A nanobody on the helical face of DinI: reading an interface one swap at a time

The surface in front of us is mostly helix. The binder lies across two helices of the target, reaches the edge of the neighbouring strands, and touches the loops nearby. It is a mixed surface: a greasy strip with an exposed tryptophan, flanked by lysines on one side and acidic residues on the other. The target is the damage-inducible protein DinI, a bacterial protein tied to the SOS response to DNA damage. The structures and the binding outcomes in this talk are all computed, and only experiments could confirm them.

The target chain, possibly one domain of the protein: MRIEICIAKEKMTKMPTGAVDALKEELTRRISKRYDDVEVIVKSASNDGLTILRAVDKESAQEFVQETLQNVWETADDWFIH

The binder is a nanobody, numbered here straight along its chain: QVQLVESGGGLVQAGGSLRLSCAASGSIDFVIFMGWYRQAPGKQRELVAAINDFVTPSYADSVKGRFTISRDNAKNTVYLQMNSLKPGDTAVYYCNLKGLDGGRYRNYWGQGTQVTVSS

The predicted pose of the binder on its target:
């Protein structure tokens, strides 16, 4: 399973050093509890977005990843640097 | 600095509707998360609805189908439309904003607005 998180360019330039890696690690840890071979990619783009590729059950995977990412953002106090 | 100002609370009869607003004043580099929480007397604060730029809005099970969160990005304002209100929705409602400001993570809370639903 491959998860691509697109962050708008103007936001990406304002990300603190290490924040992208922290996001990748936190999301990978949570999703790997349910799915094998998880790859999280964070990239700069024109708009914010979330894309899920190579999922066996695309609807369930999309629902789980969306809920997980929302929860990751909600709990940013716990893992976001600075 | 960002300040969050909630409005739209009040007293309403069961079955009624209210629309809460949360306006962010000041500048912020970008918003990661905006949410509405509520706290009833003697209970812990709970997340009611949340919105961000990456995924569809989420809701607590107790409010699904009745509440709708929305955002006006031009005004940095988030709304909570509350329909079919029940006495159990009585609580202080708080706006929360998590974001980056000056390259640093910030977590902002509003003062809260009282919602009271009478039977």
């Amino acid at each position: 399973m491959r998860i691509e998180i697109c962050i708008a360019k103007e936001k990406m330039t304002k990300m603190p050093t290490g924040a992208v890696d922290a996001l990748k690690e936190e999301l990978t840890r949570r999703i790997s509890k349910r799915y094998d071979d998880v790859e999280v990619i964070v990239k700069s783009a024109s708009n914010d977005g979330l894309t899920i590729l190579r999922a066996v059950d695309k609807e369930s995977a999309q629902e789980f990843v969306q809920e997980t990412l929302q929860n990751v953002w909600e709990t940013a106090d716990d893992w976001f640097i600075h | 600095q960002v300040q969050l100002v909630e409005s739209g609370g009040g007293l309403v009869q069961a079955g009624g509707s209210l629309r809460l607003s949360c306006a962010a004043s000041g500048s912020i580099d970008f918003v990661i998360f905006m949410g509405w929480y509520r706290q009833a007397p003697g209970k812990q604060r709970e997340l009611v609805a949340a919105i961000n730029d990456f995924v569809t809005p989420s809701y607590a099970d107790s409010v699904k189908g009745r509440f709708t969160i929305s955002r006006d990005n031009a005004k940095n304002t988030v709304y909570l439309q509350m329909n079919s209100l029940k006495p159990g929705d009585t609580a202080v409602y708080y706006c929360n904003l998590k974001g980056l400001d000056g390259g640093r993570y910030r977590n902002y809370w509003g003062q809260g607005t009282q919602v009271t639903v009478s039977s």

In the starting model, the binder's second loop does much of the covering. Its F54 sits among target residues I5, I7, D48, G49, L69 and W73, while V55 lies against Q66, L69 and Q70. The first loop brings I32 and F33 to W73, and D29 to K14. The third loop sets K98 beside E74, L100 beside M15, P16 and F80, and Y105 and N107 near D77. Each candidate below changes the template, meaning the best design so far, and replaces it only if the prediction improves.

The first candidate carries two swaps, V to W at position 55 and N to Y at position 107. V55 touches Q66, L69 and Q70 on the target; N107 hydrogen-bonds to D77 and rests against it. Together the swaps leave the binder a far weaker one, by prediction, and the template stays as it is. The model cannot place the new side chains with confidence, so there are no contacts to read. Both are much bulkier than what they replace, so crowding is a fair guess, but the pair can't be split.

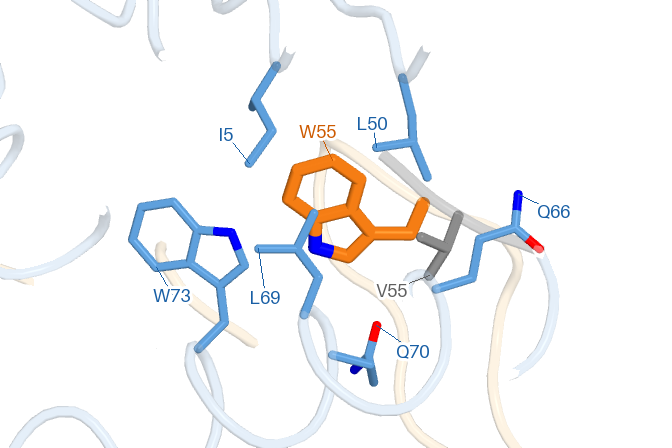
Close-up of V to W at position 55, with the old side chain gray, the new one orange and target residues including Q66, L69 and Q70 blue. In every panel, a dashed line is a polar contact in that particular model; some don't hold up in repeat predictions, and the text doesn't count them.

Next, M to S at position 34 comes with L to I at position 100. M34 has no steady contact with the target, while L100 touches M15, P16 and F80. The pair is predicted to be favorable for binding, and both swaps enter the template. I100 keeps P16 and F80 but lets go of M15, and the binder's N52 now reaches W73. Isoleucine stays greasy, which suits P16 and F80, but the contacts don't show where the gain comes from or which swap earns it.

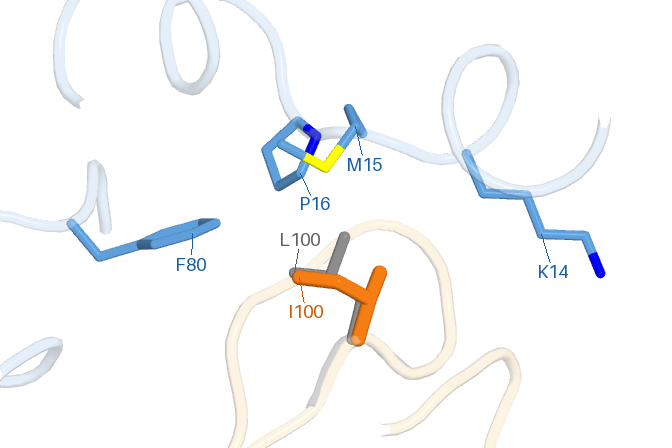
Close-up of L to I at position 100, near target residues K14, M15, P16 and F80.

Now a single swap, F to Y at position 33, where the phenylalanine lies against W73 and E74. The predicted affinity class is unaltered, more or less, and the template keeps its F. Y33 touches the same two target residues. The aromatic ring is retained, and that is probably what counts here; the added hydroxyl finds no listed partner.

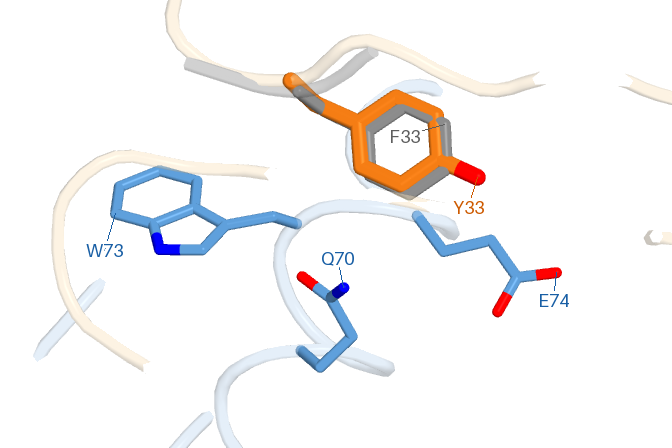
Close-up of F to Y at position 33, near target residues Q70, W73 and E74.

Over in the third loop, G to A at position 103. The glycine only grazes K14 and P16. The computed binding call against the target is no real change, so G103 remains. A103 grazes the same two residues, and one extra methyl group is likely too small to alter much.

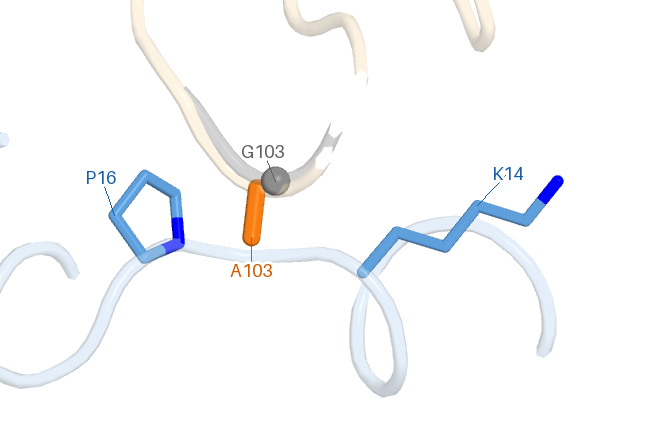
Close-up of G to A at position 103, near target residues K14 and P16.

Another pair: A to T at position 50 and K to S at position 98. In the template, A50 contacts Q70 and hydrogen-bonds to it through its own backbone, and K98 sits against E74. This double variant, modelled in complex with the target, is seemingly a much weaker binder, and neither swap is kept. Neither new side chain is placed with confidence. Serine gives up the positive charge that faced the acidic E74, a plausible cost, but threonine at 50 could share the blame.

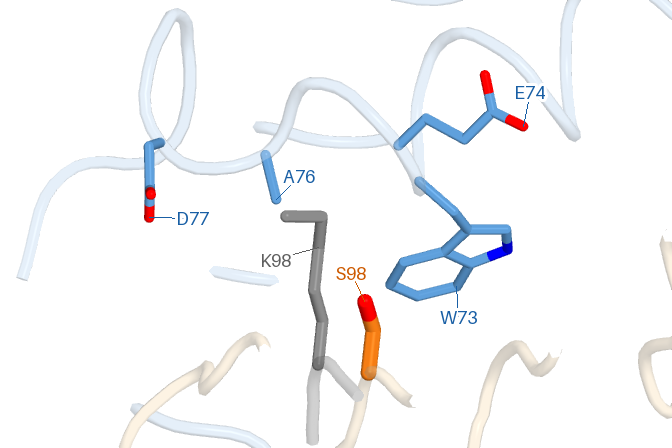
Close-up of K to S at position 98, near target residues W73, E74, A76 and D77.

Two third-loop swaps follow, I to H at position 100 and N to S at position 107. I100 touches P16 and F80; N107 hydrogen-bonds to D77 and lies against it. The modelled result leaves the binder far weaker, and the template is unchanged. Again the new side chains have no trustworthy placement. Histidine is more polar than isoleucine and may suit the greasy spot by P16 and F80 less well, though the serine came along too.

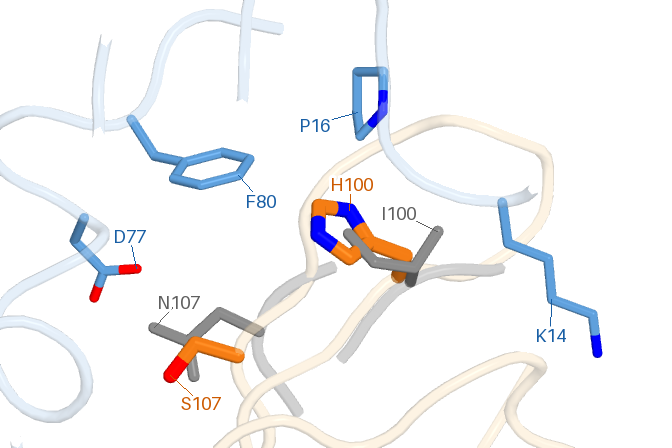
Close-up of I to H at position 100 and N to S at position 107, near target residues K14, P16, D77 and F80.

Back to the second loop for V to T at position 55, this time alone. The valine touches Q66, L69 and Q70. The swap is predicted to be favorable for binding, and T55 joins the template. It still contacts Q66 and L69, but no longer Q70. Threonine is close to valine in size and more polar, which may suit a spot beside a glutamine, although no new hydrogen bond appears to prove the point.

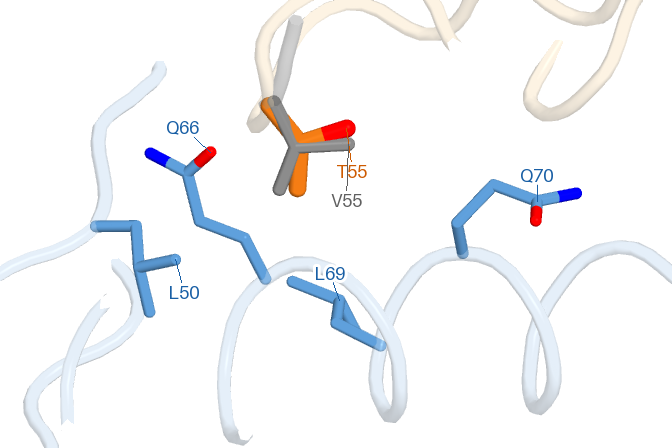
Close-up of V to T at position 55, near target residues L50, Q66, L69 and Q70.

Consider D to S at position 29. The aspartate forms a salt bridge with the target's K14 and also touches it. The predicted affinity class comes out essentially unaltered, and D29 stays. S29 still touches K14 without the salt bridge, and the binder's F30 picks up I7. Opposite charges ought to attract, so the likely reading is that this particular pair adds little to the prediction.

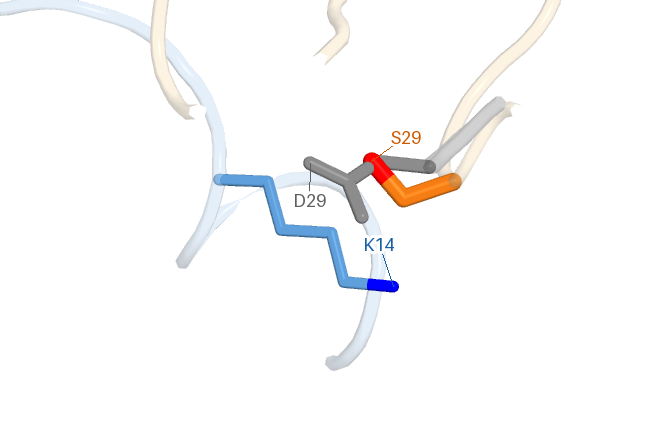
Close-up of D to S at position 29, near target residue K14.

A subtle one is I to L at position 32, where the isoleucine lies against W73 and F80. The computed binding call is no appreciable change, and the template keeps I32. L32 meets the same two target residues, and F30 also reaches K14. The two side chains are equally greasy and the same size, so a near tie is easy to accept.

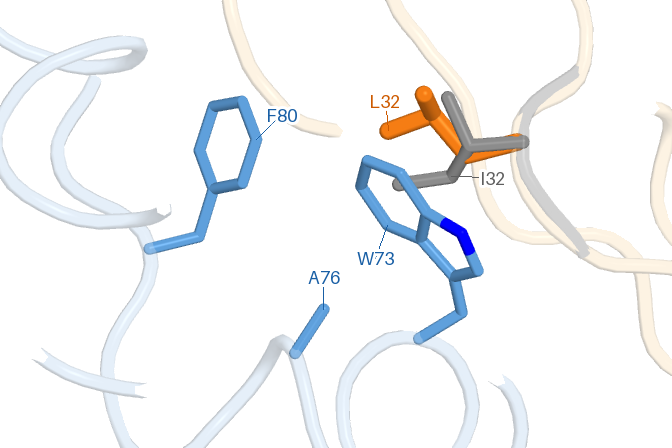
Close-up of I to L at position 32, near target residues W73, A76 and F80.

Here N to Q at position 52 is combined with N to Y at position 107. N52 rests against W73; N107 hydrogen-bonds to D77 and touches it. The double variant, modelled on the target, is seemingly a much weaker binder, and both swaps are dropped. Q52 holds W73 and adds Q70, while Y107 touches D77 without the hydrogen bond. Around them, D53 shifts from D48 to W73, with a backbone hydrogen bond there, F30 gains K14, I32 loses F80 and F54 loses I7. The missing bond to D77 may matter, but the swaps aren't separated.

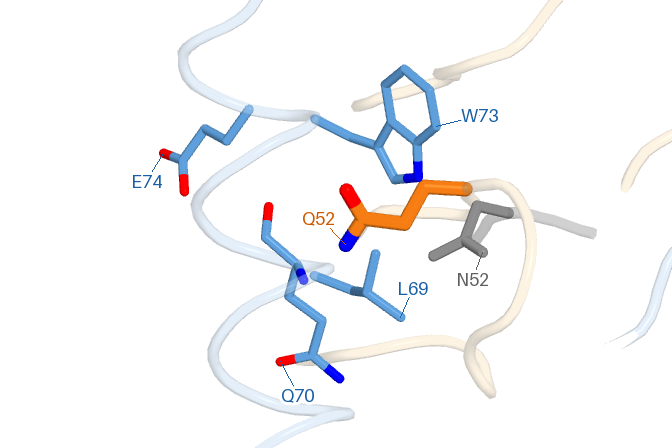
Close-up of N to Q at position 52, near target residues L69, Q70, W73 and E74.

On to F to V at position 30, where the phenylalanine touches K11 and M15. By prediction, the swap leaves an about equally good binder, and F30 stays. V30 keeps K11 and trades M15 for K14, while the binder's Y105 loses H82. A smaller greasy group seems to serve as well here, so the full ring is probably not essential.

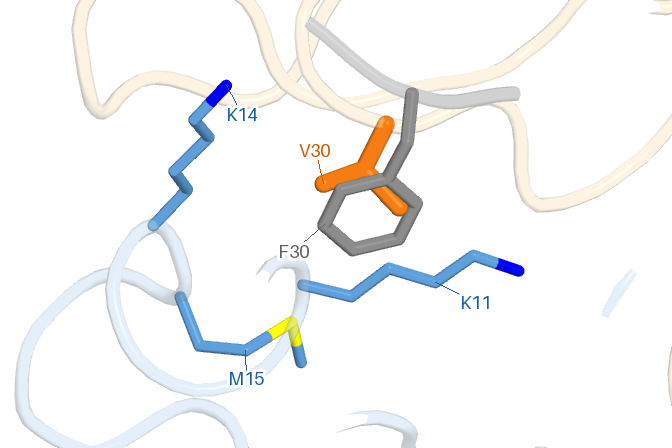
Close-up of F to V at position 30, near target residues K11, K14 and M15.

The next candidate joins T to P at position 56 with G to K at position 103. T56 hydrogen-bonds to Q66, and G103 only brushes K14 and P16. The pair is favorable for binding in the prediction, and both swaps go into the template. P56 gives up the hydrogen bond but still touches Q66, and K103 now makes firm contact with K14. Lysine reaches further than glycine, yet two positive charges side by side are no obvious help, so the contacts leave the gain largely unexplained, and unassigned.

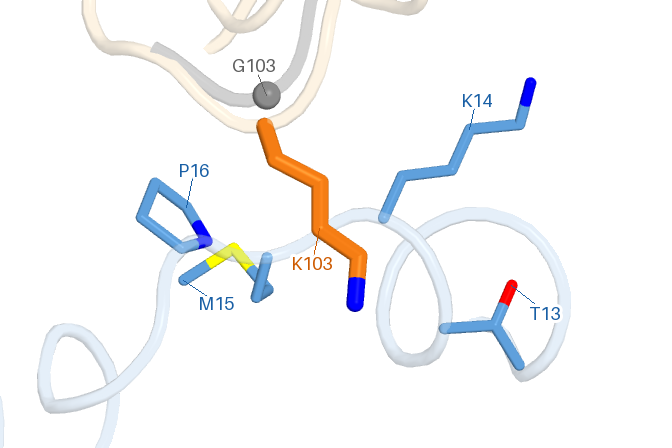
Close-up of G to K at position 103, near target residues T13, K14, M15 and P16.

Now F to L at position 30 together with A to S at position 50. F30 touches K11 and M15, and A50 touches Q70. The predicted affinity class is about unaltered, so neither swap is adopted. L30 keeps only K11, and S50 has no steady contact. D29 swaps its salt bridge and side contact with K14 for a backbone hydrogen bond, and T55 takes up a hydrogen bond and contact with Q70 as N52 loses its own bond there. Losses and gains may simply offset each other.

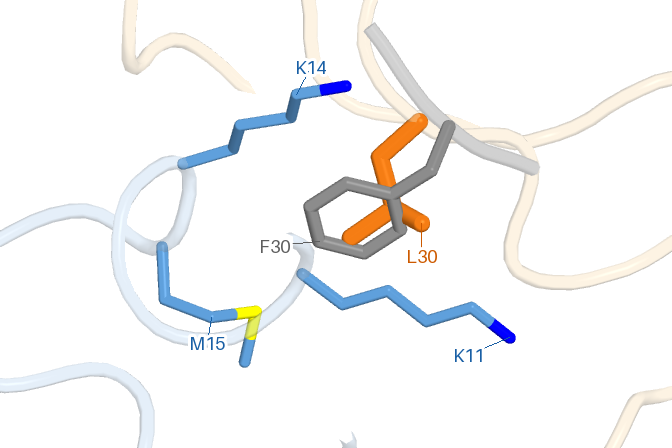
Close-up of F to L at position 30, near target residues K11, K14 and M15.

At position 106 the swap is R to Y, and the arginine has no steady contact with the target. The computed binding call is no meaningful change, and R106 stays. Y106 finds no steady contact either, though F30 touches K14 in this model. A residue away from the interface would be expected to matter little.

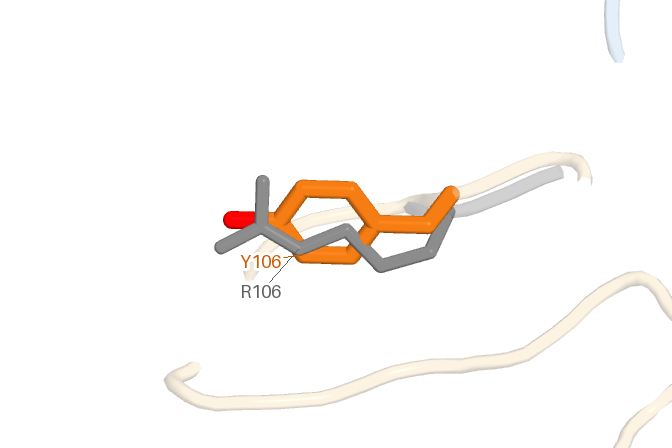
Close-up of R to Y at position 106, where no target residue is close enough to be drawn.

We return to the center of the second loop for F to V at position 54. That phenylalanine touches I5, I7, D48, G49, L69 and W73. The variant, modelled in complex with the target, is seemingly a weaker binder, and F54 is retained. V54 holds G49 and L69 and adds L50, but loses I5, I7, D48 and W73; F30 gains K14. Valine is smaller and has no aromatic ring, so it probably fills this site less well.

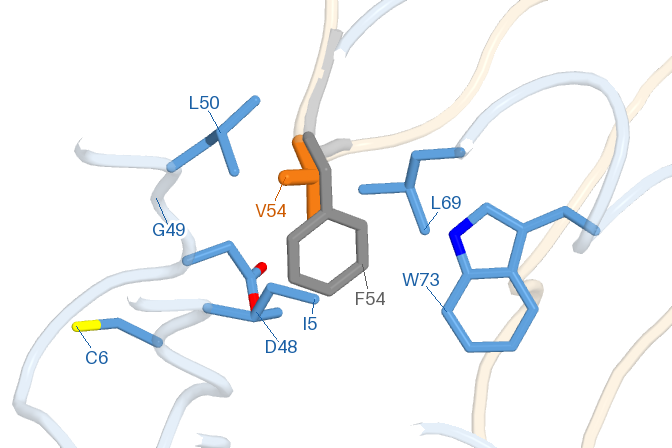
Close-up of F to V at position 54, near target residues including I5, G49, L69 and W73.

Then K to N at position 98 with I to M at position 100. K98 lies against E74, and I100 against P16 and F80. The two swaps are predicted to leave the binder much weaker, and the template holds. N98 has no steady contact, and M100 keeps P16 but not F80. Elsewhere F30 trades M15 for K14, N52 loses W73, and Y105 loses its hydrogen bond to D77. Asparagine lacks the positive charge that suits E74, which may be part of the cost, but methionine is not cleared.

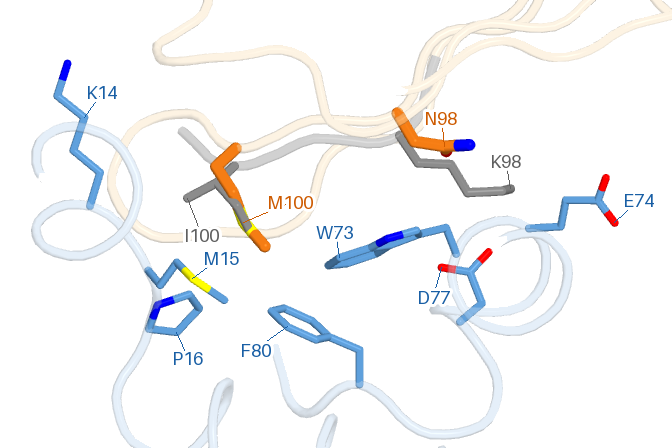
Close-up of K to N at position 98 and I to M at position 100, near target residues including P16, E74 and F80.

Position 54 again, now F to W. The template's phenylalanine has the same broad contacts as before: I5, I7, D48, G49, L69 and W73. This swap is predicted to be favorable for binding, and W54 enters the template. Its side chain hydrogen-bonds to the backbone of C6 and still touches D48, G49, L69 and W73, though not I5 or I7. F30 adds K14, and N107 keeps only its hydrogen bond to D77. Tryptophan's side chain is aromatic and can also hydrogen-bond, which phenylalanine's cannot, and that likely helps.

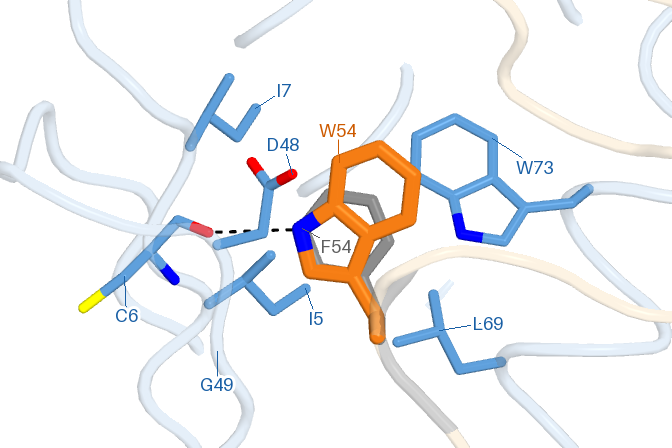
Close-up of F to W at position 54, near target residues including C6, D48, G49, L69 and W73.

This candidate has K to A at position 98 and nothing else, with the lysine resting against E74. The predicted affinity class is compromised, and K98 stays. A98 has no steady contact. A50 gains Q70, K103 gains P16, and Y105 exchanges its hydrogen bond to D77 for one to the backbone of W73, while N52 loses W73 and T55 loses L69. With no second swap to share the blame, losing the positive charge beside E74 is the likely reason.

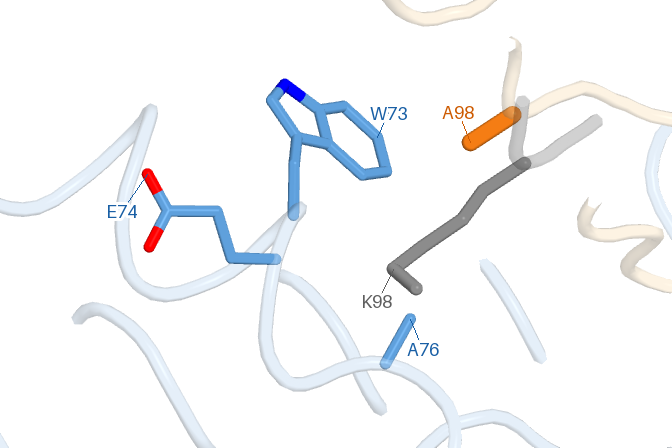
Close-up of K to A at position 98, near target residues W73, E74 and A76.

Consider also I to D at position 32 with I to V at position 100. I32 touches W73, and I100 touches P16 and F80. The computed binding call for the pair is a large loss, and the template is not altered. D32 still touches W73, and V100 keeps only P16. Y37 now hydrogen-bonds to E74, and K98 bonds to the backbone of E74 and forms a salt bridge with D77, but D29 loses its salt bridge and Y105 loses D77. A charged aspartate is a poor match for tryptophan's greasy ring, a likely factor, though V100 may contribute.

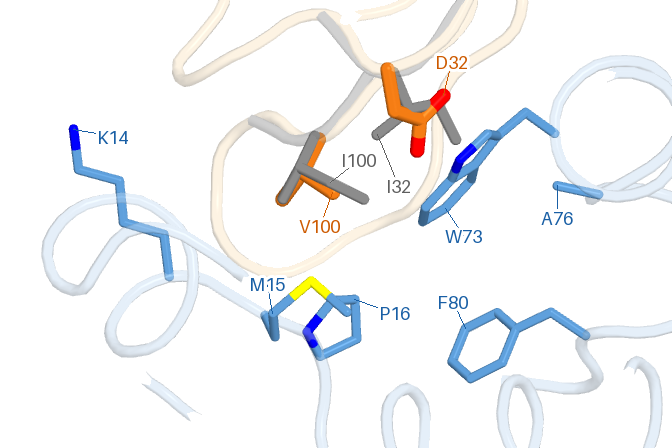
Close-up of I to D at position 32 and I to V at position 100, near target residues including P16, W73 and F80.

That closes the series, and the template with W54 is the overall best. It carries S34, W54, T55, P56, I100 and K103, and is predicted to bind far better than the starting design: QVQLVESGGGLVQAGGSLRLSCAASGSIDFVIFSGWYRQAPGKQRELVAAINDWTPPSYADSVKGRFTISRDNAKNTVYLQMNSLKPGDTAVYYCNLKGIDGKRYRNYWGQGTQVTVSS

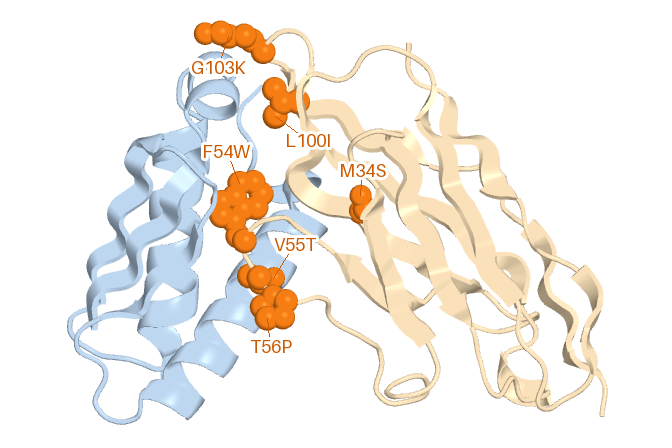
The whole final complex, with the target pale blue, the binder pale orange and the side chains that differ from the start shown as orange spheres.

So what does this face of DinI want from a binder? At position 54, by L69 and W73, the predictions favor a large aromatic: tryptophan over phenylalanine, and phenylalanine over valine. At 55 they favor threonine over valine; tryptophan appears only in a failed pair, so bulk there is suspect rather than condemned. At 98, keep a lysine facing E74. Alanine alone is predicted to weaken binding, and serine and asparagine both sit in much weaker pairs.

Around W73, position 32 wants a greasy side chain, with isoleucine and leucine about equal and aspartate best avoided, though it was tested only in a pair. Position 33 accepts phenylalanine or tyrosine. At 100, isoleucine beside P16 and F80 is the safe choice: histidine, methionine and valine all come in much weaker pairs, so none is judged alone. The same caution covers 107, where asparagine bonds to D77 and both tyrosine and serine appear only in poor company.

Other places are more forgiving. Positions 29 and 30 tolerate change, and 106 looks free. P56 and K103 help as a pair, as do S34 and I100, with the credit undivided. The broad advice the predictions favor is to fill the greasy center with aromatic and aliphatic side chains, keep the positive charge opposite E74, and avoid putting a negative charge against W73.